Target, a DUF4261 domain-containing protein from Catenibacterium: TIETIQTDCPLFVEEVCSNIDENVVGVYMNDVIYEPSFYQTMAKMIDQDMFPIYNVIWFGLYPLENGVGAYTDGLEKLGYHEIEVSSIGEPRAVLDFIKDTALYVIMNNVIFKDGETIGLTIEQVLSIHLGESEIFDTPTFRIDDPFLTNL

Starting design, a 90-residue minibinder: LSYSLDVEVIDDDDDDDEEDAEEAQELKSNIAFKIIRKGNRLFASVMIADPEFDDVDVFEVDDIEEDGDSYIVTMVFDINGKRYRLEIEV

In silico complex, binder last:
């Protein structure tokens, strides 16, 4: 449930951090390799009453011929489909978009439907489609490029 | 699981090499990365924590090679006006 995710994820992250000492050379989780300082630094969001999004969800980028691809890895463990986008936007802007979308999903228990539209701003109307993933062997939601302008 | 990370400053403006090495070591300690294989494709990405702002810097990888049983990931990135080279062998 939403209350369980918002409680259990921070508690788990804090437990992992409590086991990091000078002898730990890395944190390996969900096929992600974190330097210990990365994991500890991002966990500080909890101290500010913010969901530790970078400890819970991996956001990946990869190059495309005409842009960048982005994906989430970790939403499926929380009961949601992963999200993907291919975009002509700047890599940092594309990461910010997919991260904000994932956080919105988690904080509001958003259940997407195939063919639905979403927007992080009132001017943004983006279609979202469930389909074959570029990254995973399970279906994911692909969101239309938020930085694309029709001519 | 074993891996190695190497970070070094490039395009240096005559700064002290020891200061550059300390800065590179600090960035190296704040990295997270993931490599995924799907079929014949490899996907790699790197994040670097920014401890001052509770945020990450993210970079797409410039190159990923399979060398025997290992992967070699390379990229170049800029932070705070300095240019760095990262090499990861997994």
């Amino acid at each position: 449930t939403i209350e369980t995710i918002q409680t259990d994820c921070p508690l788990f992250v804090e437990e992992v951090c409590s086991n990091i000492d000078e002898n730990v050379v890395g944190v390996y989780m969900n096929d992600v390799i974190y330097e210990p300082s990365f994991y500890q630094t991002m966990a500080k969001m909890i101290d500010q009453d913010m969901f530790p999004i970078y400890n819970v969800i991996w956001f990946g980028l990869y190059p495309l011929e005409n842009g960048v691809g982005a994906y989430t890895d970790g939403l499926e463990k929380l009961g949601y489909h992963e999200i993907e986008v291919s975009s002509i936007g700047e890599p940092r802007a594309v990461l910010d978009f997919i991260k904000d979308t994932a956080l919105y999903v988690i904080m509001n228990n958003v259940i997407f439907k195939d063919g639905e539209t979403i927007g992080l701003t009132i001017e943004q109307v983006l279609s979202i489609h469930l389909g074959e993933s570029e990254i995973f062997d399970t279906p994911t939601f692909r969101i239309d490029d938020p930085f694309l302008t029709n001519l | 699981l074993s891996y190695s990370l190497d970070v070094e400053v490039i395009d240096d403006d005559d700064d002290d090499d020891e200061e550059d090495a300390e800065e590179a070591q600090e960035l190296k300690s704040n990295i997270a990365f993931k490599i995924i294989r799907k079929g014949n494709r490899l996907f790699a990405s790197v994040m670097i924590a920014d401890p001052e702002f509770d945020d990450v810097d993210v970079f797409e990888v410039d190159d990923i090679e399979e060398d025997g049983d290992s992967y070699i990931v390379t990229m170049v990135f800029d932070i705070n006006g300095k240019r760095y080279r990262l090499e990861i062998e997994v």

The site includes the target's edge strand around I33, an aromatic patch of F38, Y54 and W58, and a flank formed by Y62 and I135. Charged target residues D73, R92 and E134 lie around it. All structures and binding outcomes here are computed, not measured. Each round mutates the template, the best binder so far, beginning with the starting design.

## Round 1

Problem: I31Y+K34R+S45L+P51R. Binder I31 pairs backbones with target E35, K34 forms a salt bridge with D73, S45 hydrogen-bonds to W58, and P51 grazes T41. What happens to predicted binding?

Solution: It is greatly reduced, and no reliable complex emerges. All four side chains grow, so crowding is plausible, though no single culprit can be identified.

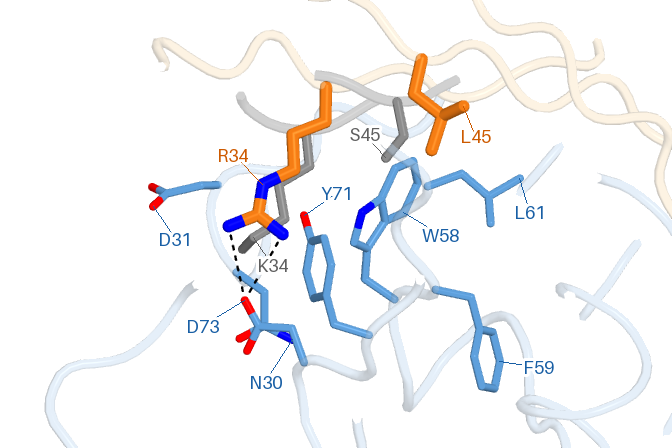
K34R and S45L near target D73 and W58, with old side chains gray, new ones orange and target residues blue. In every panel, a dashed line is a polar contact in that particular model; the description keeps to bonds found in a majority of the models.

## Round 2

Problem: A32G+F43D. Binder A32 nestles against target Y34, F38 and W58, while F43 rests on Y62 and I135. How does the pair fare?

Solution: The model finds binding far less likely and cannot place the binder confidently. Both mutations remove nonpolar surface, and aspartate probably suits the hydrophobic flank poorly.

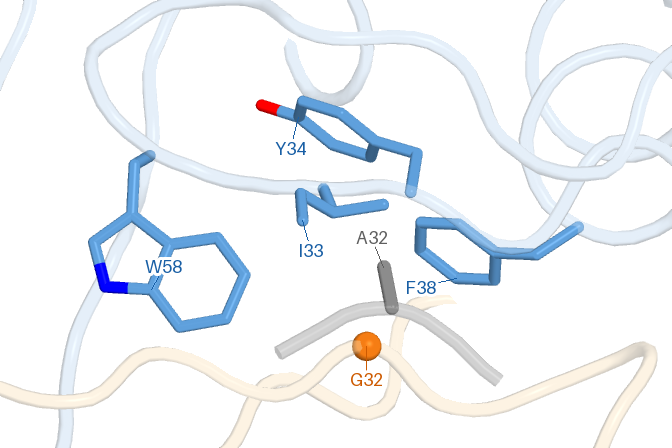
A32G beside target Y34, F38 and W58.

## Round 3

Problem: L1W+Y3M+S29H+A49N. Binder L1 and Y3 cover target I33, Y3 hydrogen-bonds to V25 and E35, S29 brushes the helix at F38, and A49 packs on F38 and T41. Helpful or harmful?

Solution: The set is predicted to be very harmful, leaving the pose uncertain. Losing the tyrosine hydroxyl and pressing a polar amide against target F38 may both contribute.

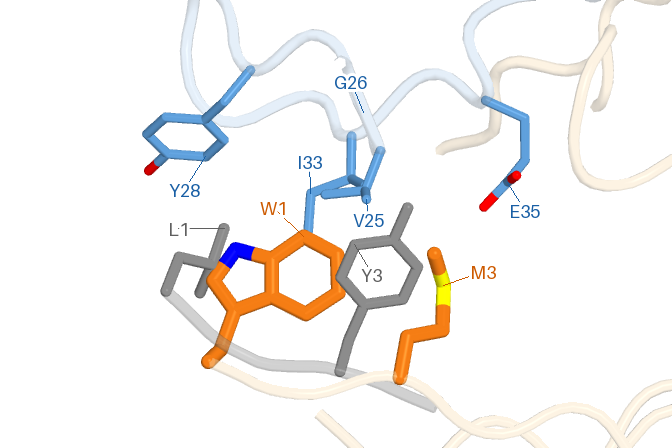
Y3M and L1W overlaid on the earlier pose, near target V25, Y28, I33 and E35.

## Round 4

Problem: F33M+V46R. Binder F33 pairs backbones with target I33 and packs against it; V46 hardly reaches W58. What does the model predict?

Solution: Binding is predicted to be much weaker, with no dependable pose. Methionine can still pair backbones, so the cause may be lost ring packing or an arginine that disturbs the binder's fold.

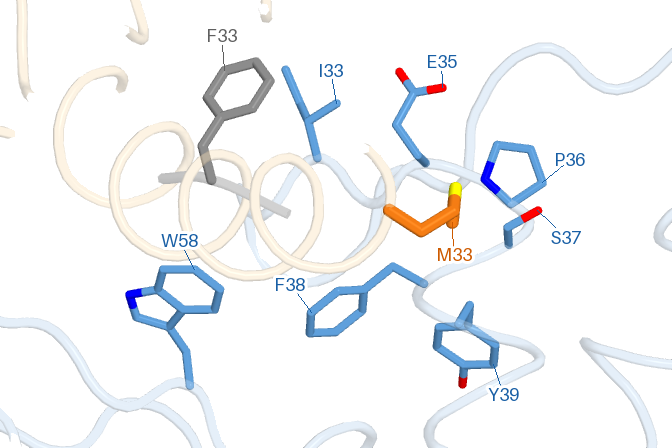
F33M overlaid on the earlier pose, near target I33 and E35.

## Round 5

Problem: S29L+I31L+K34E+D55L. Binder S29 and I31 lie by target E35. K34 forms a salt bridge with target D73, and D55 forms one with R92. Is the change favorable?

Solution: It is computed to be unfavorable, and the binder's placement is unresolved. Neither salt bridge can survive these mutations, and glutamate would probably repel target D73.

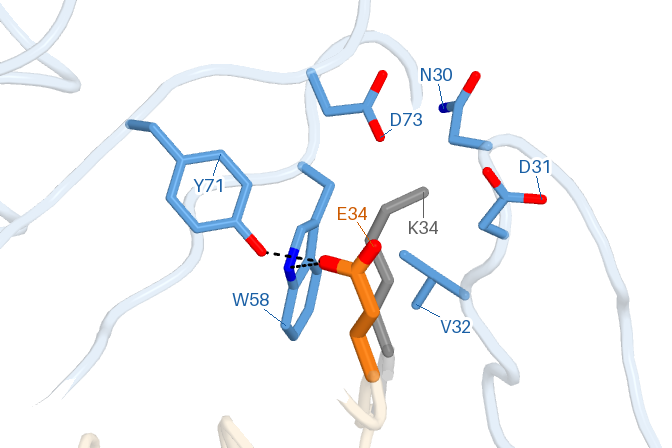
K34E near target W58, Y71 and D73.

## Round 6

Problem: K38R+M47F. Binder K38 hydrogen-bonds to the backbone of target S133 and F136; M47 sits among F38, Y54, W58 and F59. How does predicted binding respond?

Solution: It is essentially unchanged, so the template stays. Binder F47 keeps the aromatic neighbors and adds target L95. R38 trades its backbone hydrogen bonds for packing on Y62 and a salt bridge to E134, which binder R41 loses. Gains and losses may cancel.

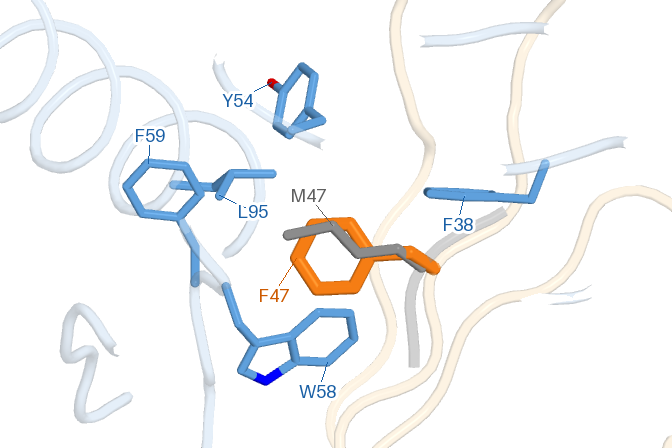
M47F among target F38, Y54, W58, F59 and L95.

## Round 7

Problem: F43D+D54G+V56L+V58L. Binder F43 contacts target Y62 and I135, D54 hydrogen-bonds to Q48, V56 packs on F38, M42 and Y54, and V58 meets L61 and L95. Tighter or weaker?

Solution: The variant is predicted to bind far more weakly, without a trustworthy pose. F43D recurs from round 2, raising suspicion of a charge there, although the other mutations could also matter.

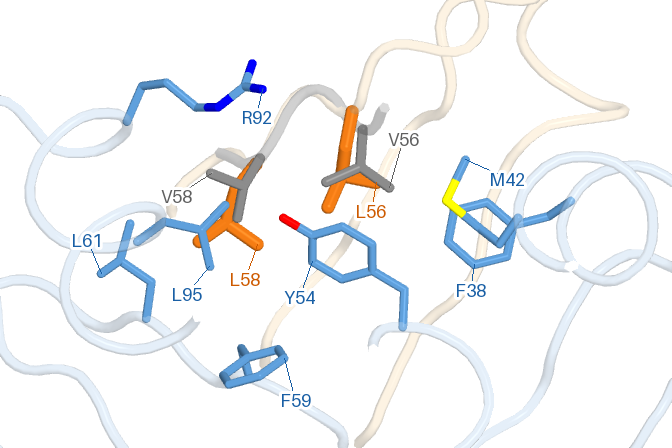
V56L and V58L near target F38, M42, Y54, L61 and L95.

## Round 8

Problem: F43Y+S45L+I48M+A49K. Binder F43 lies on target Y62 and I135, S45 fits against W58, G60 and L61, I48 skims F38, and A49 packs on F38 and T41. What follows?

Solution: Predicted binding falls sharply, and no clear docking arrangement remains. Leucine and lysine may be too large for the spaces that serine and alanine occupy.

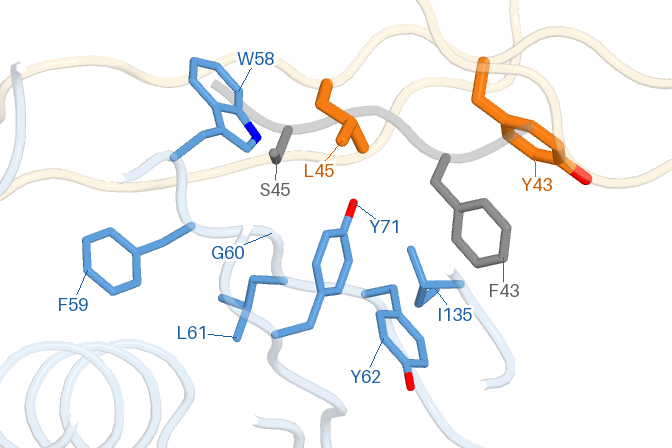
S45L and F43Y near target W58, G60, L61, Y62 and I135.

## Round 9

Problem: A32L+F43P+D54V+E60R. Binder A32 faces target Y34, F38 and W58, F43 touches Y62 and I135, D54 hydrogen-bonds to Q48, and E60 rests on P63. Is binding more or less likely?

Solution: It is much less likely, by the model, which settles on no pose. Proline may disrupt the binder's strand, and leucine may overfill the space beside the target's rings.

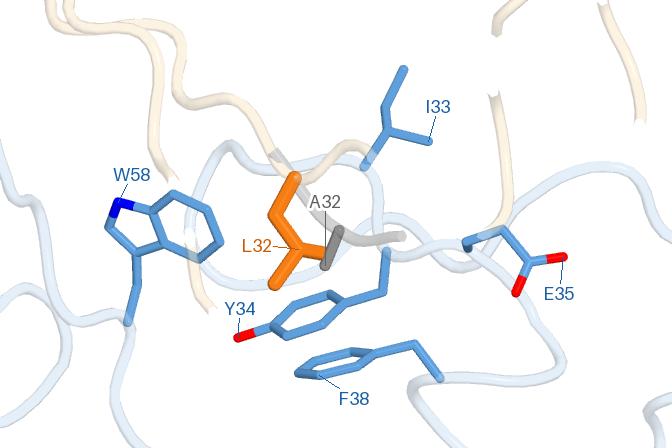
A32L against target Y34, F38 and W58.

## Round 10

Problem: M47Q+A49P+D54E+V61F. Binder M47 and A49 share target F38, D54 hydrogen-bonds to Q48, and V61 has no lasting contact. What is the effect?

Solution: The combination is computed to be strongly unfavorable, with no credible complex. Glutamine brings polarity to a patch that accepts methionine or phenylalanine, and proline could distort the same binder strand.

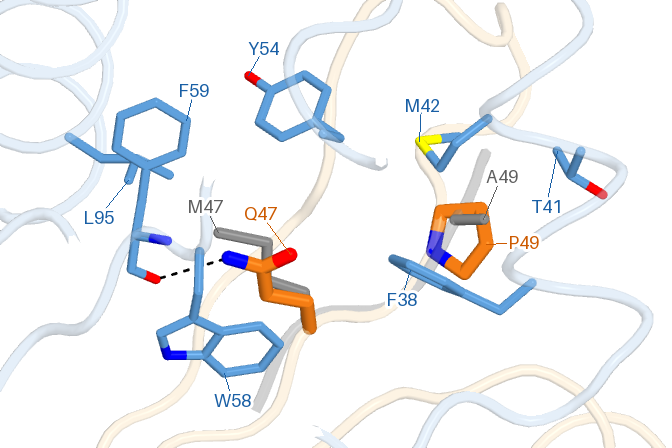
M47Q and A49P near target F38, T41, Y54 and W58.

## Round 11

Problem: L1I+Y3G+I31V+K38R. Binder L1 packs on target Y28 and I33, Y3 engages V25, I33 and E35, I31 pairs with E35, and K38 grips the loop from S133 to F136. How does this compare with the template?

Solution: Predicted binding is reduced. Binder I1 and V31 keep their contacts, R38 again takes target E134 from R41, and G3 makes no steady contact. Since K38R appears in the neutral round 6, the missing tyrosine is a reasonable suspect.

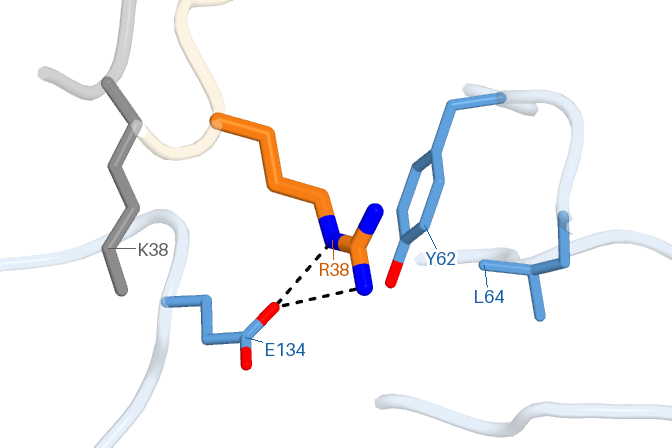
K38R near target Y62 and E134, with the old binder overlaid on the new pose.

## Round 12

Problem: N30P+D55E. Binder N30 lightly touches the target helix around S37 and T41; D55 hydrogen-bonds to Y54 and forms a salt bridge with R92. What is the verdict?

Solution: The pair is predicted to be harmful, and the pose becomes doubtful. Proline may strain the binder's helix, or the longer glutamate may misplace its charge.

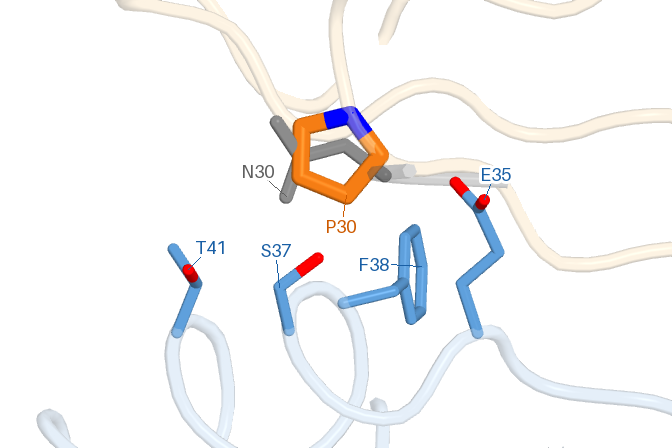
N30P beside target S37, F38 and T41.

## Round 13

Problem: A44R+I48A. Binder A44 makes only glancing contact with target L61, as does I48 with F38. How does the model respond?

Solution: Binding becomes far less likely, by the model, with no convincing pose. Interface contacts do not explain this; the mutations may upset the binder's own core.

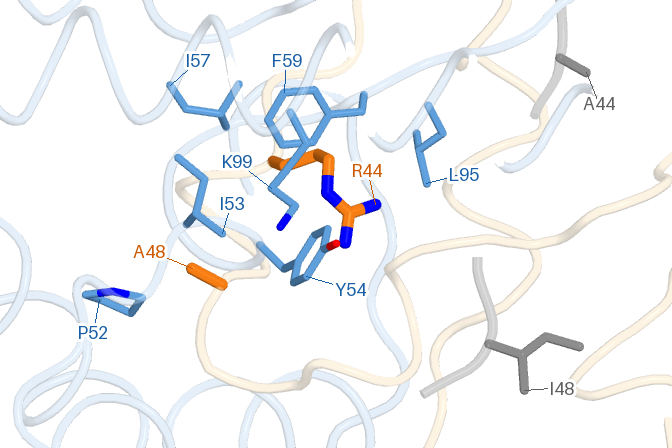
A44R and I48A overlaid on the earlier pose, with target Y54, F59 and L95.

## Round 14

Problem: L1M+F43Y. Binder L1 packs on target Y28 and I33, and F43 on Y62 and I135. Where does predicted binding go?

Solution: It is greatly improved, and L1M+F43Y becomes the template. Binder M1 keeps both partners, while Y43 holds target Y62 and exchanges I135 for P63. Binder S29 and N30 gain hydrogen bonds to target F38 and T41, though K38 loses one to S133. A subtle reseating may explain the gain, but neither mutation is tested alone. The round 8 loss now seems attributable to F43Y's companions.

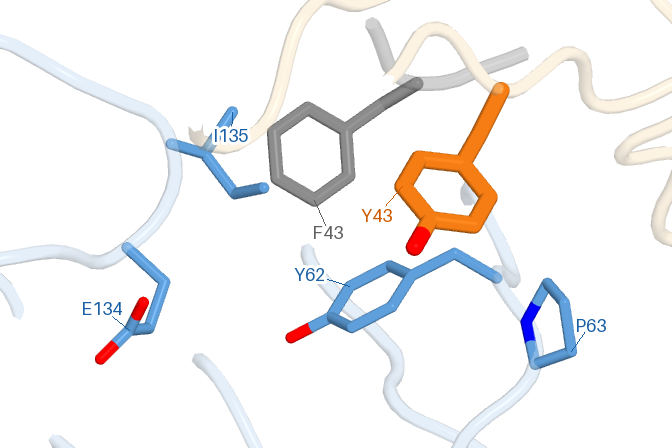
F43Y near target Y62, P63, E134 and I135.

## Round 15

Problem: K34R+I48L+A49G+D54E. Binder K34 lies across target V32, W58 and Y71 to reach D73, I48 grazes F38, A49 packs on F38, T41 and M42, and D54 hydrogen-bonds to Q48. What results?

Solution: The variant is predicted to bind much more weakly, and its pose is unreliable. K34R and D54E preserve charge but alter reach, which may spoil the fit, while glycine removes a packing methyl group.

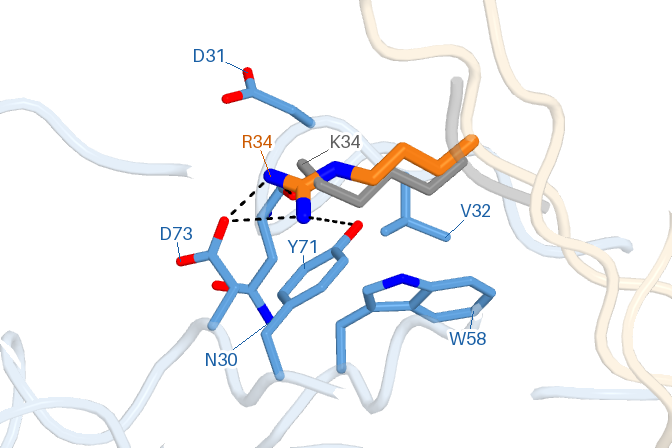
K34R near target V32, W58, Y71 and D73.

## Round 16

Problem: Y3E+S29A+N30D+D55N. Binder Y3 hydrogen-bonds to target V25 and E35, S29 to the F38 backbone, and N30 to T41; D55 pairs with R92. Favorable or unfavorable?

Solution: The set is computed to be highly unfavorable, with no well-defined complex. Two new acids near target E35 may be repelled, and asparagine cannot form the salt bridge to R92.

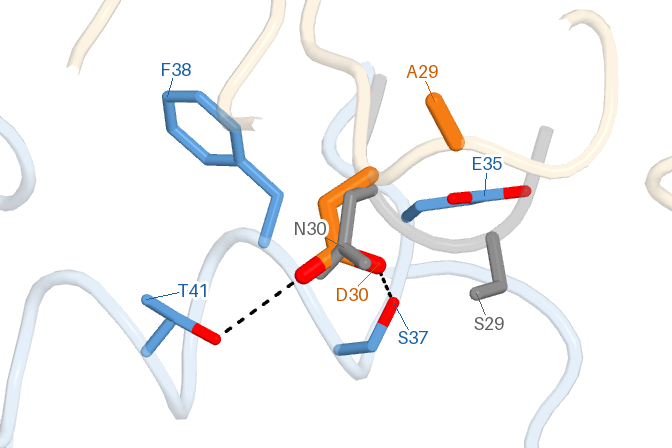
N30D and S29A near target E35, S37, F38 and T41.

## Round 17

Problem: N30L+M47L+F59P+D62A. Binder N30 hydrogen-bonds to target T41, M47 packs on F38, Y54, W58 and F59, binder F59 has no stable target contact, and D62 touches P63. What is predicted?

Solution: Predicted binding is improved, and all four mutations join the template. Binder L30 packs on target S37, L47 retains only F38 and W58, P59 gains R92 and L95, and A62 scarcely meets P63. Binder K38 also regains its hydrogen bond to target S133. The new packing may outweigh the losses, but credit cannot be divided.

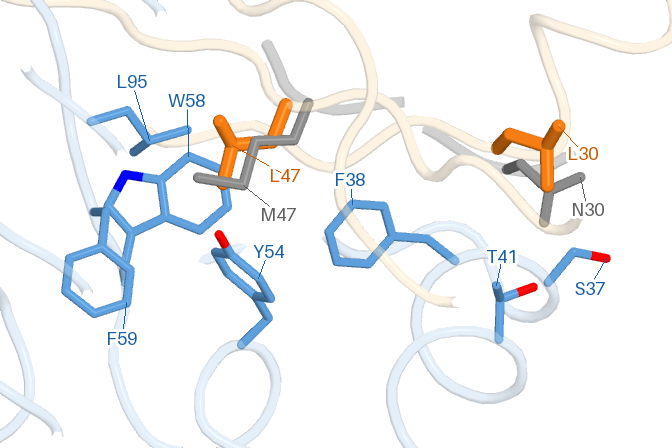
M47L and N30L near target S37, F38, T41 and W58.

## What the target wants

The best design is L1M+N30L+F43Y+M47L+F59P+D62A, with a confidently modelled interface and far better predicted binding than the start: MSYSLDVEVIDDDDDDDEEDAEEAQELKSLIAFKIIRKGNRLYASVLIADPEFDDVDVPEVADIEEDGDSYIVTMVFDINGKRYRLEIEV

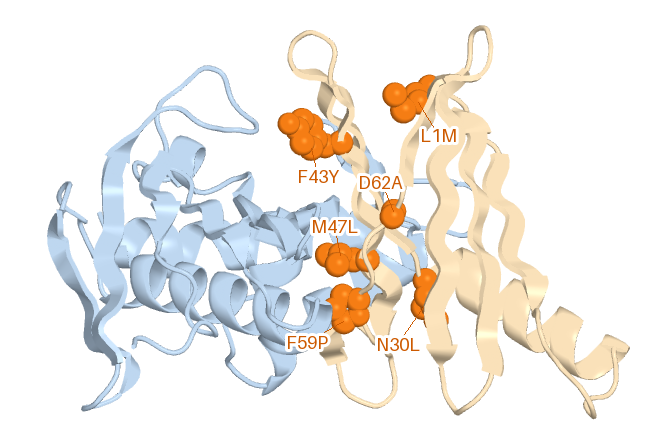
The final complex, with the target pale blue, the binder pale orange and the mutated side chains as orange spheres.

Because mutations come in groups, preferences at single positions remain inferences. The predictions favor a binder strand whose residues 31 and 33 pair with target E35 and I33, with binder M1, Y3 and F33 covering I33. Around target F38 and W58, they favor small binder residues A32, S45 and A49 alongside a hydrophobic residue at 47 and valine at 56. Binder Y43 suits the flank at target Y62 and I135, while L30 and P59 add packing at the edges.

The favored salt bridges join binder K34, R41 and D55 to target D73, E134 and R92, respectively. The predictions argue against replacing K34 or D55 even conservatively, resizing the small residues, removing Y3, putting aspartate at 43 or glutamine at 47, and placing proline within strand positions 43 or 49. Even positions with little target contact, such as binder A44 and I48, call for care.